Designing a minibinder against a bacterial TlpA-family protein disulfide reductase

Target sequence: MGTFRIQIYAFALILFCACGSGENFKALNTDEIYNFSYNGFEKELKLNHQKNSFALVFFTKDCGVCKEQISVLKKLINHYDFDFFVVLGDAKDFNDAKEWSFEKNLDLKVFYEKKAVNFLSLAVGGVYGVPVLSFFNQGKMEQKFIGLTPYGILENTIKKIKS

Starting binder sequence: DEAKEKAKELFKKFIEKNKDEKAEVAAYIVLQELAQSEYAKDIKFFRKLAKILLKLVFKFYGYSDEEIEKAMKDYGLVLESIIEAYEQ

This is the structural model for those sequences.
Amino acid sequence: MGTFRIQIYAFALILFCACGSGENFKALNTDEIYNFSYNGFEKELKLNHQKNSFALVFFTKDCGVCKEQISVLKKLINHYDFDFFVVLGDAKDFNDAKEWSFEKNLDLKVFYEKKAVNFLSLAVGGVYGVPVLSFFNQGKMEQKFIGLTPYGILENTIKKIKS
Amino acid sequence: DEAKEKAKELFKKFIEKNKDEKAEVAAYIVLQELAQSEYAKDIKFFRKLAKILLKLVFKFYGYSDEEIEKAMKDYGLVLESIIEAYEQ
Repeated sequence: MGTFRIQIYAFALILFCACGSGENFKALNTDEIYNFSYNGFEKELKLNHQKNSFALVFFTKDCGVCKEQISVLKKLINHYDFDFFVVLGDAKDFNDAKEWSFEKNLDLKVFYEKKAVNFLSLAVGGVYGVPVLSFFNQGKMEQKFIGLTPYGILENTIKKIKS
Repeated sequence: DEAKEKAKELFKKFIEKNKDEKAEVAAYIVLQELAQSEYAKDIKFFRKLAKILLKLVFKFYGYSDEEIEKAMKDYGLVLESIIEAYEQ
């Protein structure tokens, strides 16, 4: 019975990103490169040098409840114009991540590289299991959800951010 | 008894910023705040604490004992989902 996994090695990457220029990450399903910079004092995560609103969604390949969470996400995306980025924590390489994304019929941007996973996991205060969804409102974390989260709860969060 | 006293303390801390939400939303968010606290490190204590805390939230919203019993069945499934995420 395991209770926690510690993201210790991610601390070094955060310290180096404190310079304010951020880190550039590639994602599946786009040619766009995304810049993320994290300010630990302000607890602020900038996307492309701006205080944007978006969600980070953490999965692993063999997560059973993540199938249901993906179904909920697809409904949300069809109904709301809101940016979701997937962070796939255990992909071995590009082909592994691409295969997973295709198998799930997922047309979202997926960060899969170890540097991106470690950086983004630290930015949300650590990810010890999946699914985790973290919502950012103009760079500030609005809410973090651990475990399967129902449509109505996520919908309420999006409405708060957009209001 | 230890869990009961801690739950009362945490209830006062967590309910203040969520009391304007619907009962179901407030309960879910309060459970998430507990899951993201230091008390999630001990799953046995966390489970006990979460159940007491949820009952305090529903009682705050004026639920009858019957309504609380029904709600606790639904939130029991939610609670186990959170624990399962930690135990992957």

The site on this TlpA-family reductase centred on the strand from Q143 to I146, the following loop through P150, and a helix bearing I153 and K160. The target loop around Y128 lay alongside. The 88-residue binder met this surface mainly through its second and fourth helices. All structures and binding effects here were computed, not measured.

Trial 1 made the edit V25I in the binder's second helix, where valine rested against target I153. The edited binder was predicted to roughly match the starting design, so the edit was dropped. Isoleucine kept I153 and also reached target N156, but the extra methyl group apparently added little.

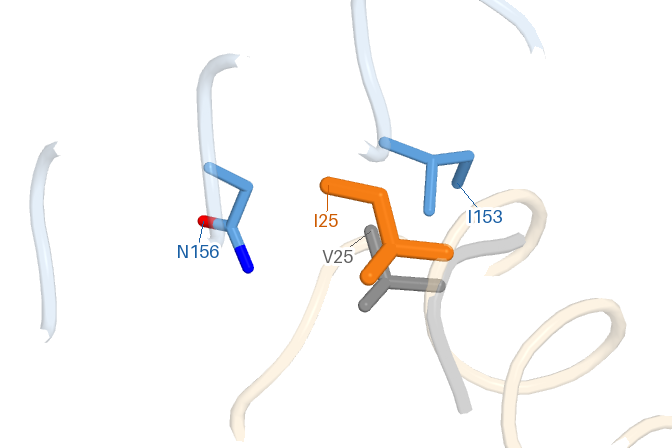
The edit V25I, with the old side chain in gray, the new one in orange, and target I153 and N156 in blue. Dashes in these pictures mark polar contacts in a single prediction; the text follows the consensus of the predictions, so the two can differ.

Trial 2 introduced L77K in the fourth helix, at a leucine with no consistent target contact. The modelled grip tightened, and this design became the current lead. Lysine formed a salt bridge with target E68, so its length and positive charge probably put an idle position to use.

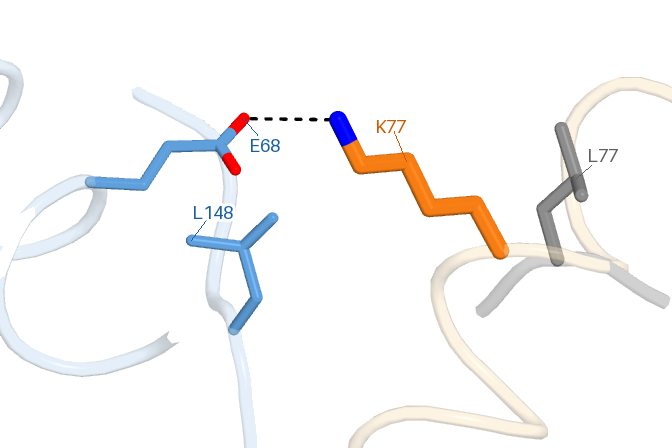
The edit L77K, shown with target E68 and L148.

Trial 3 tested Q32N in the second helix, where glutamine lay against target F145 and hydrogen-bonded to the backbone of I146. With this edit, the binder was expected to bind far less strongly than the current lead, and Q32 stayed. Asparagine made the same contacts, although binder I29 lost target Q143. Reaching the strand with a shorter side chain may have pulled the helix out of place.

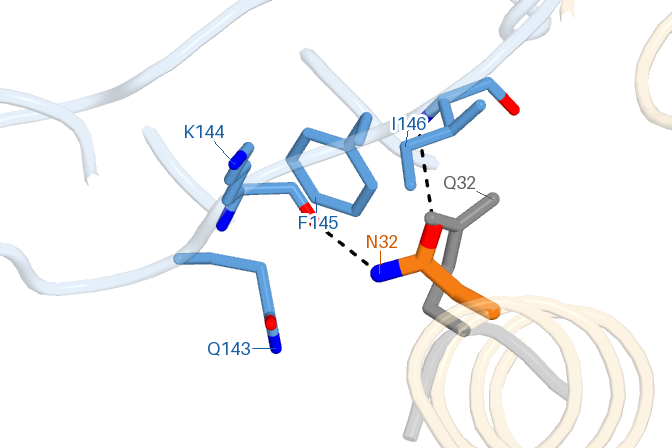
The edit Q32N beside the target strand from Q143 to I146.

Trial 4 made Y28F in the second helix. The tyrosine sat against target F145, T149, P150 and I153, and hydrogen-bonded to T149 and the L148 backbone. The variant was predicted to outbind the current lead and replaced it. Phenylalanine kept the packing without the hydrogen bonds, and binder S81 gained contact with target G147. Those bonds may not have repaid the cost of burying a hydroxyl in a largely nonpolar patch.

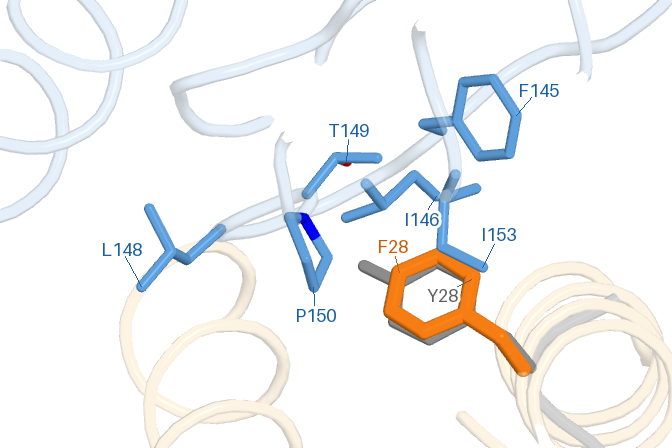
The edit Y28F, shown with target F145, L148, T149, P150 and I153.

Trial 5 applied Y86F to a fourth-helix tyrosine that touched target I146. The computed grip loosened, and Y86 was retained. Phenylalanine still touched I146, so the contacts did not explain the loss.

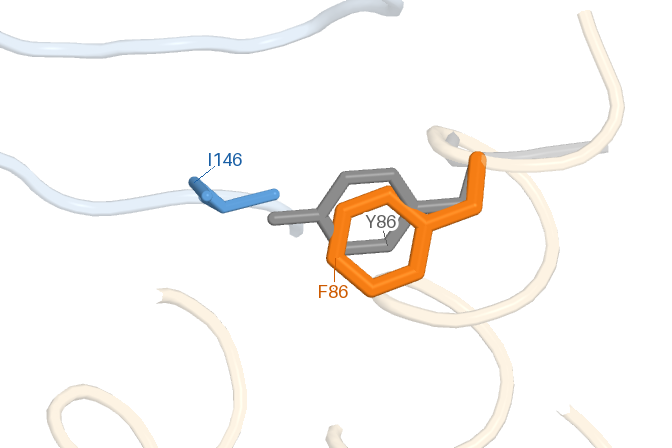
The edit Y86F next to target I146.

Trial 6 combined V25M and E84R. Binder V25 lay against target I153 and N156, while E84, in the fourth helix, only grazed target V65. So edited, the binder was expected to bind much less strongly, and both edits were discarded. Methionine kept N156 but lost I153, and arginine remained marginal. Binder I29 also lost its packing and K77 its salt bridge, suggesting a wider shift that either edit could have caused.

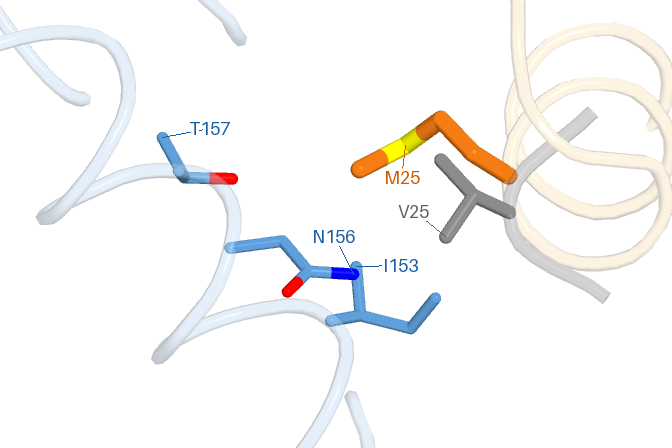
The edit V25M, shown with target I153, N156 and T157.

Trial 7 tested I29F in the second helix, where isoleucine contacted target Q143 and F145. The variant underperformed the current lead in the prediction and was set aside. Phenylalanine touched F145 and I153 but not Q143, and the salt bridge from binder E21 to target K160 disappeared. The larger ring may have nudged this end of the interface.

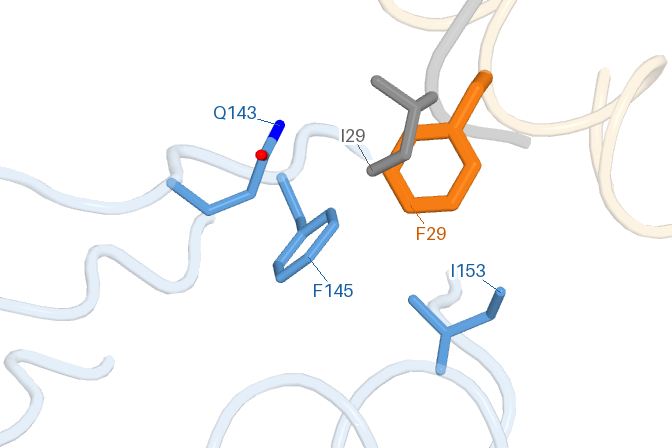
The edit I29F near target Q143, F145 and I153.

Trial 8 made I82L in the fourth helix, at an isoleucine resting on target I146. The predicted grip loosened sharply, so I82 stayed. The variant could not be placed reliably on the target, leaving no contacts to interpret. Because the two side chains are isomers, shape probably mattered beyond hydrophobicity.

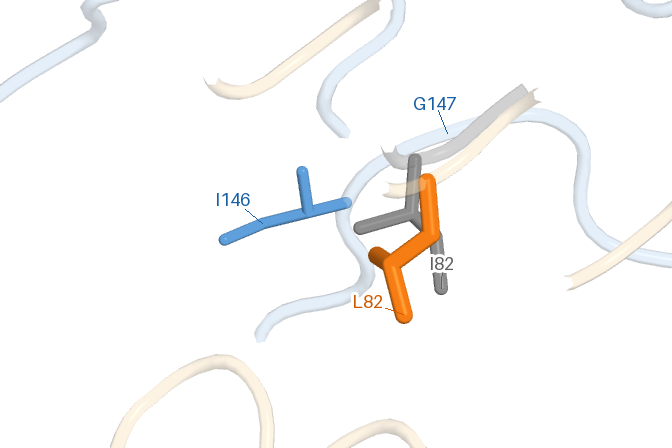
The edit I82L, shown with target I146 and G147.

Trial 9 paired A35W with Q36L in the second helix. The alanine only brushed target I146, while the glutamine lay against K144 and I146 and hydrogen-bonded to the K144 backbone. With both edits, the binder was expected to bind far less strongly, and neither was kept. No dependable bound arrangement emerged. Tryptophan may have crowded the strand, and leucine's side chain could not hydrogen-bond, but these effects were not separated.

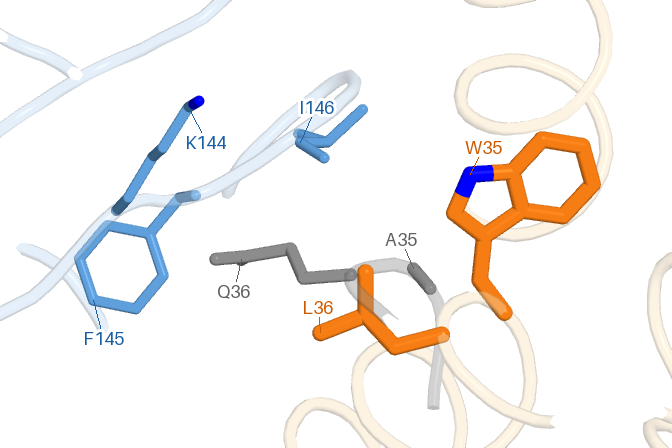
The edits A35W and Q36L, shown with target K144, F145 and I146.

Trial 10 combined F58Y in the third helix with A85Y in the fourth. The phenylalanine had no regular target contact, and the alanine touched target G129. This binder was predicted to outbind the current lead, and both edits were carried forward. Y58 still made no lasting contact, whereas Y85 spread over target Y128, G129, V132 and I146 and hydrogen-bonded to the Y128 backbone. Filling this space with a ring was the likelier source of the gain, though neither edit was tested alone.

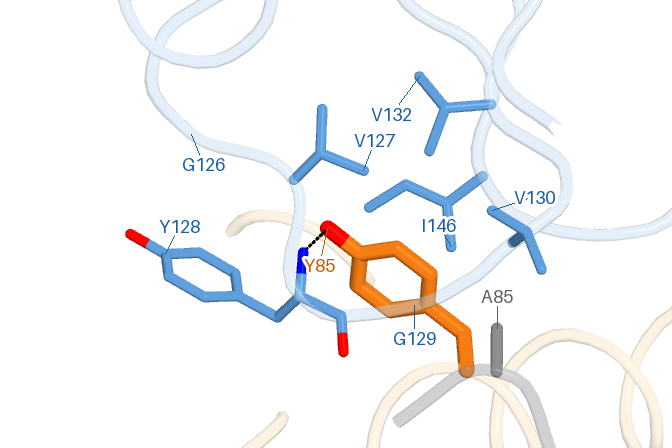
The edit A85Y, shown with target G126 to V130, V132 and I146.

Trial 11 made the reversions F28Y and Y85A. Binder F28 occupied the patch around target F145 and P150, and Y85 lay along the target's Y128 loop. The modelled grip became much looser, and the current lead stood. Y28 regained its hydrogen bonds, A85 reached only target G129, and binder S81 lost target G147. Both reversions plausibly contributed, and retaining Y58 did not offset them.

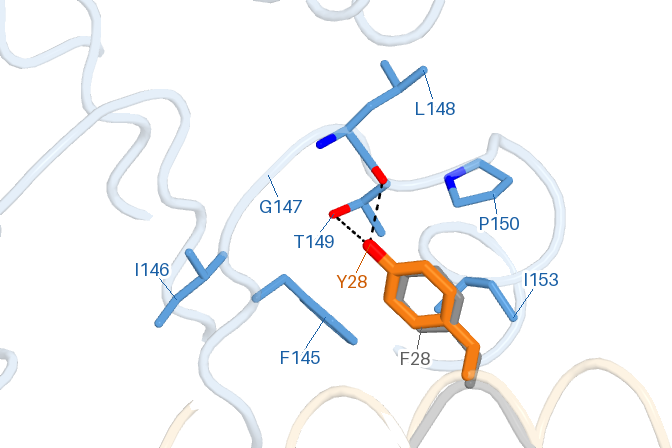
The edit F28Y, shown with target F145 to P150 and I153.

Trial 12 tested Q36Y, replacing the glutamine that bonded to the target's K144 backbone and touched I146. With tyrosine there, the binder was expected to bind much less strongly, so Q36 remained. The local contacts survived, but binder E21, V25 and I29 lost target K160, N156 and Q143, respectively. Accommodating the ring may have tilted the second helix.

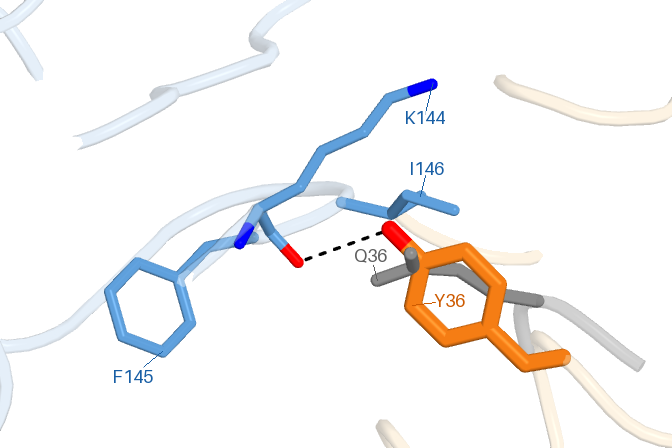
The edit Q36Y beside target K144, F145 and I146.

Trial 13 paired S81W with Y85M in the fourth helix. The serine nestled against target V65, G147 and L148 and bonded to the L148 backbone, while the tyrosine held the Y128 loop. The variant was predicted to fall far short of the current lead and was dropped. Tryptophan touched only L148, and methionine touched G129, V130 and I146. The backbone hydrogen bonds at these positions vanished, as did binder K77's salt bridge. Crowding at 81, loss of the ring at 85, or both could have been responsible.

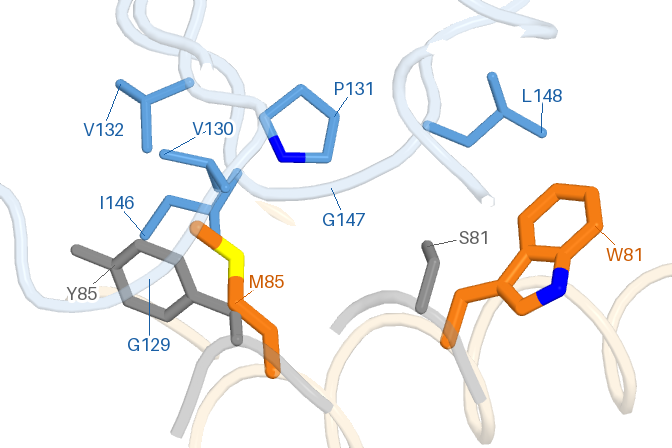
The edits S81W and Y85M, shown with target G129 to V132 and I146 to L148.

Trial 14 made I82V, shortening the isoleucine that lay on target I146. The computed grip loosened, and the edit was not kept. Valine still reached I146, perhaps less snugly. Together with the leucine result, this suggested that both the length and the branching of isoleucine suited the position.

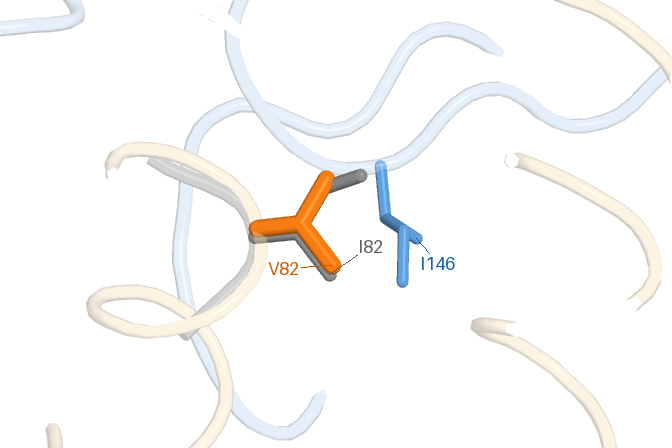
The edit I82V next to target I146.

Trial 15 combined E24K and Y85R. Binder E24, in the second helix, only skimmed target I153, while Y85 covered target Y128, G129, V132 and I146. With these edits, the binder was expected to bind far less strongly, and both were rejected. Its position on the target was too uncertain to assign contacts. Arginine may have been a poor fit for the tyrosine's largely nonpolar surroundings, but the charge reversal at 24 could also have contributed.

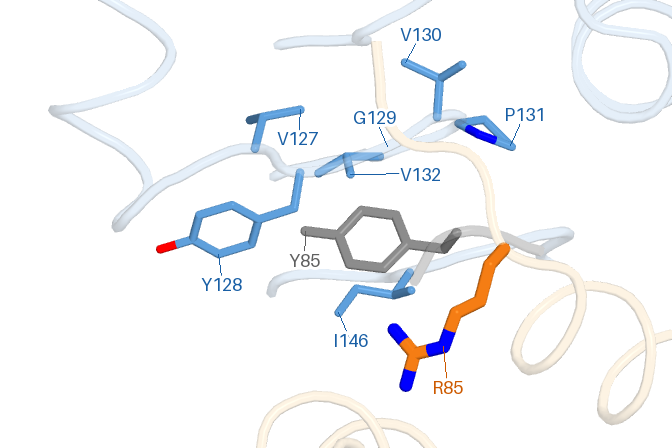
The edit Y85R, superimposed on the earlier design's bound position, with target V127 to V132 and I146.

The best design overall came from trial 10. It carried Y28F, F58Y, L77K and A85Y, and was predicted to bind far better than the start, with a confidently modelled interface.

Final binder sequence: DEAKEKAKELFKKFIEKNKDEKAEVAAFIVLQELAQSEYAKDIKFFRKLAKILLKLVYKFYGYSDEEIEKAMKDYGKVLESIIEYYEQ

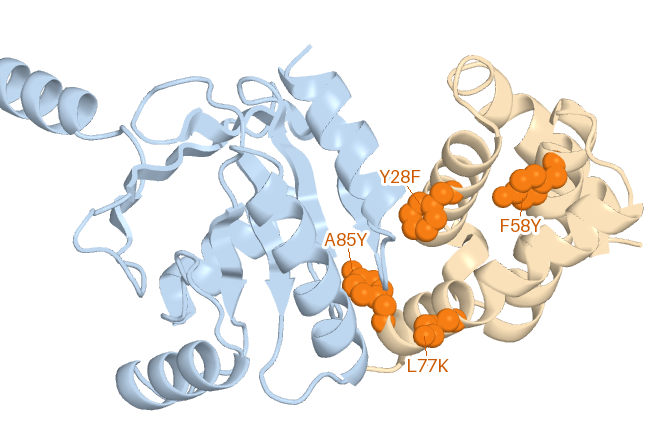
The whole final complex, with the target in pale blue, the binder in pale orange, and the side chains that differ from the start as orange spheres.

The predictions favored a binder that covered the target's nonpolar surface around F145, I146, P150 and I153 with closely fitted side chains. On the binder, that meant phenylalanine over tyrosine at 28, valine or isoleucine at 25, and isoleucine at 29 and 82. Around these, the favored design hydrogen-bonded to the target backbone through glutamines at 32, 36 and 88, a small serine at 81 and a tyrosine at 85. Binder K77 and E21 supplied opposite charges for target E68 and K160, and tyrosine was preferred at 86 for reasons the contacts did not reveal. The predictions argued against shortening Q32, reshaping I82, or placing aromatic rings at 29 or 36. Less certainly, because those edits came in pairs, they also disfavored bulk at 35 or 81 and the replacement of Y85.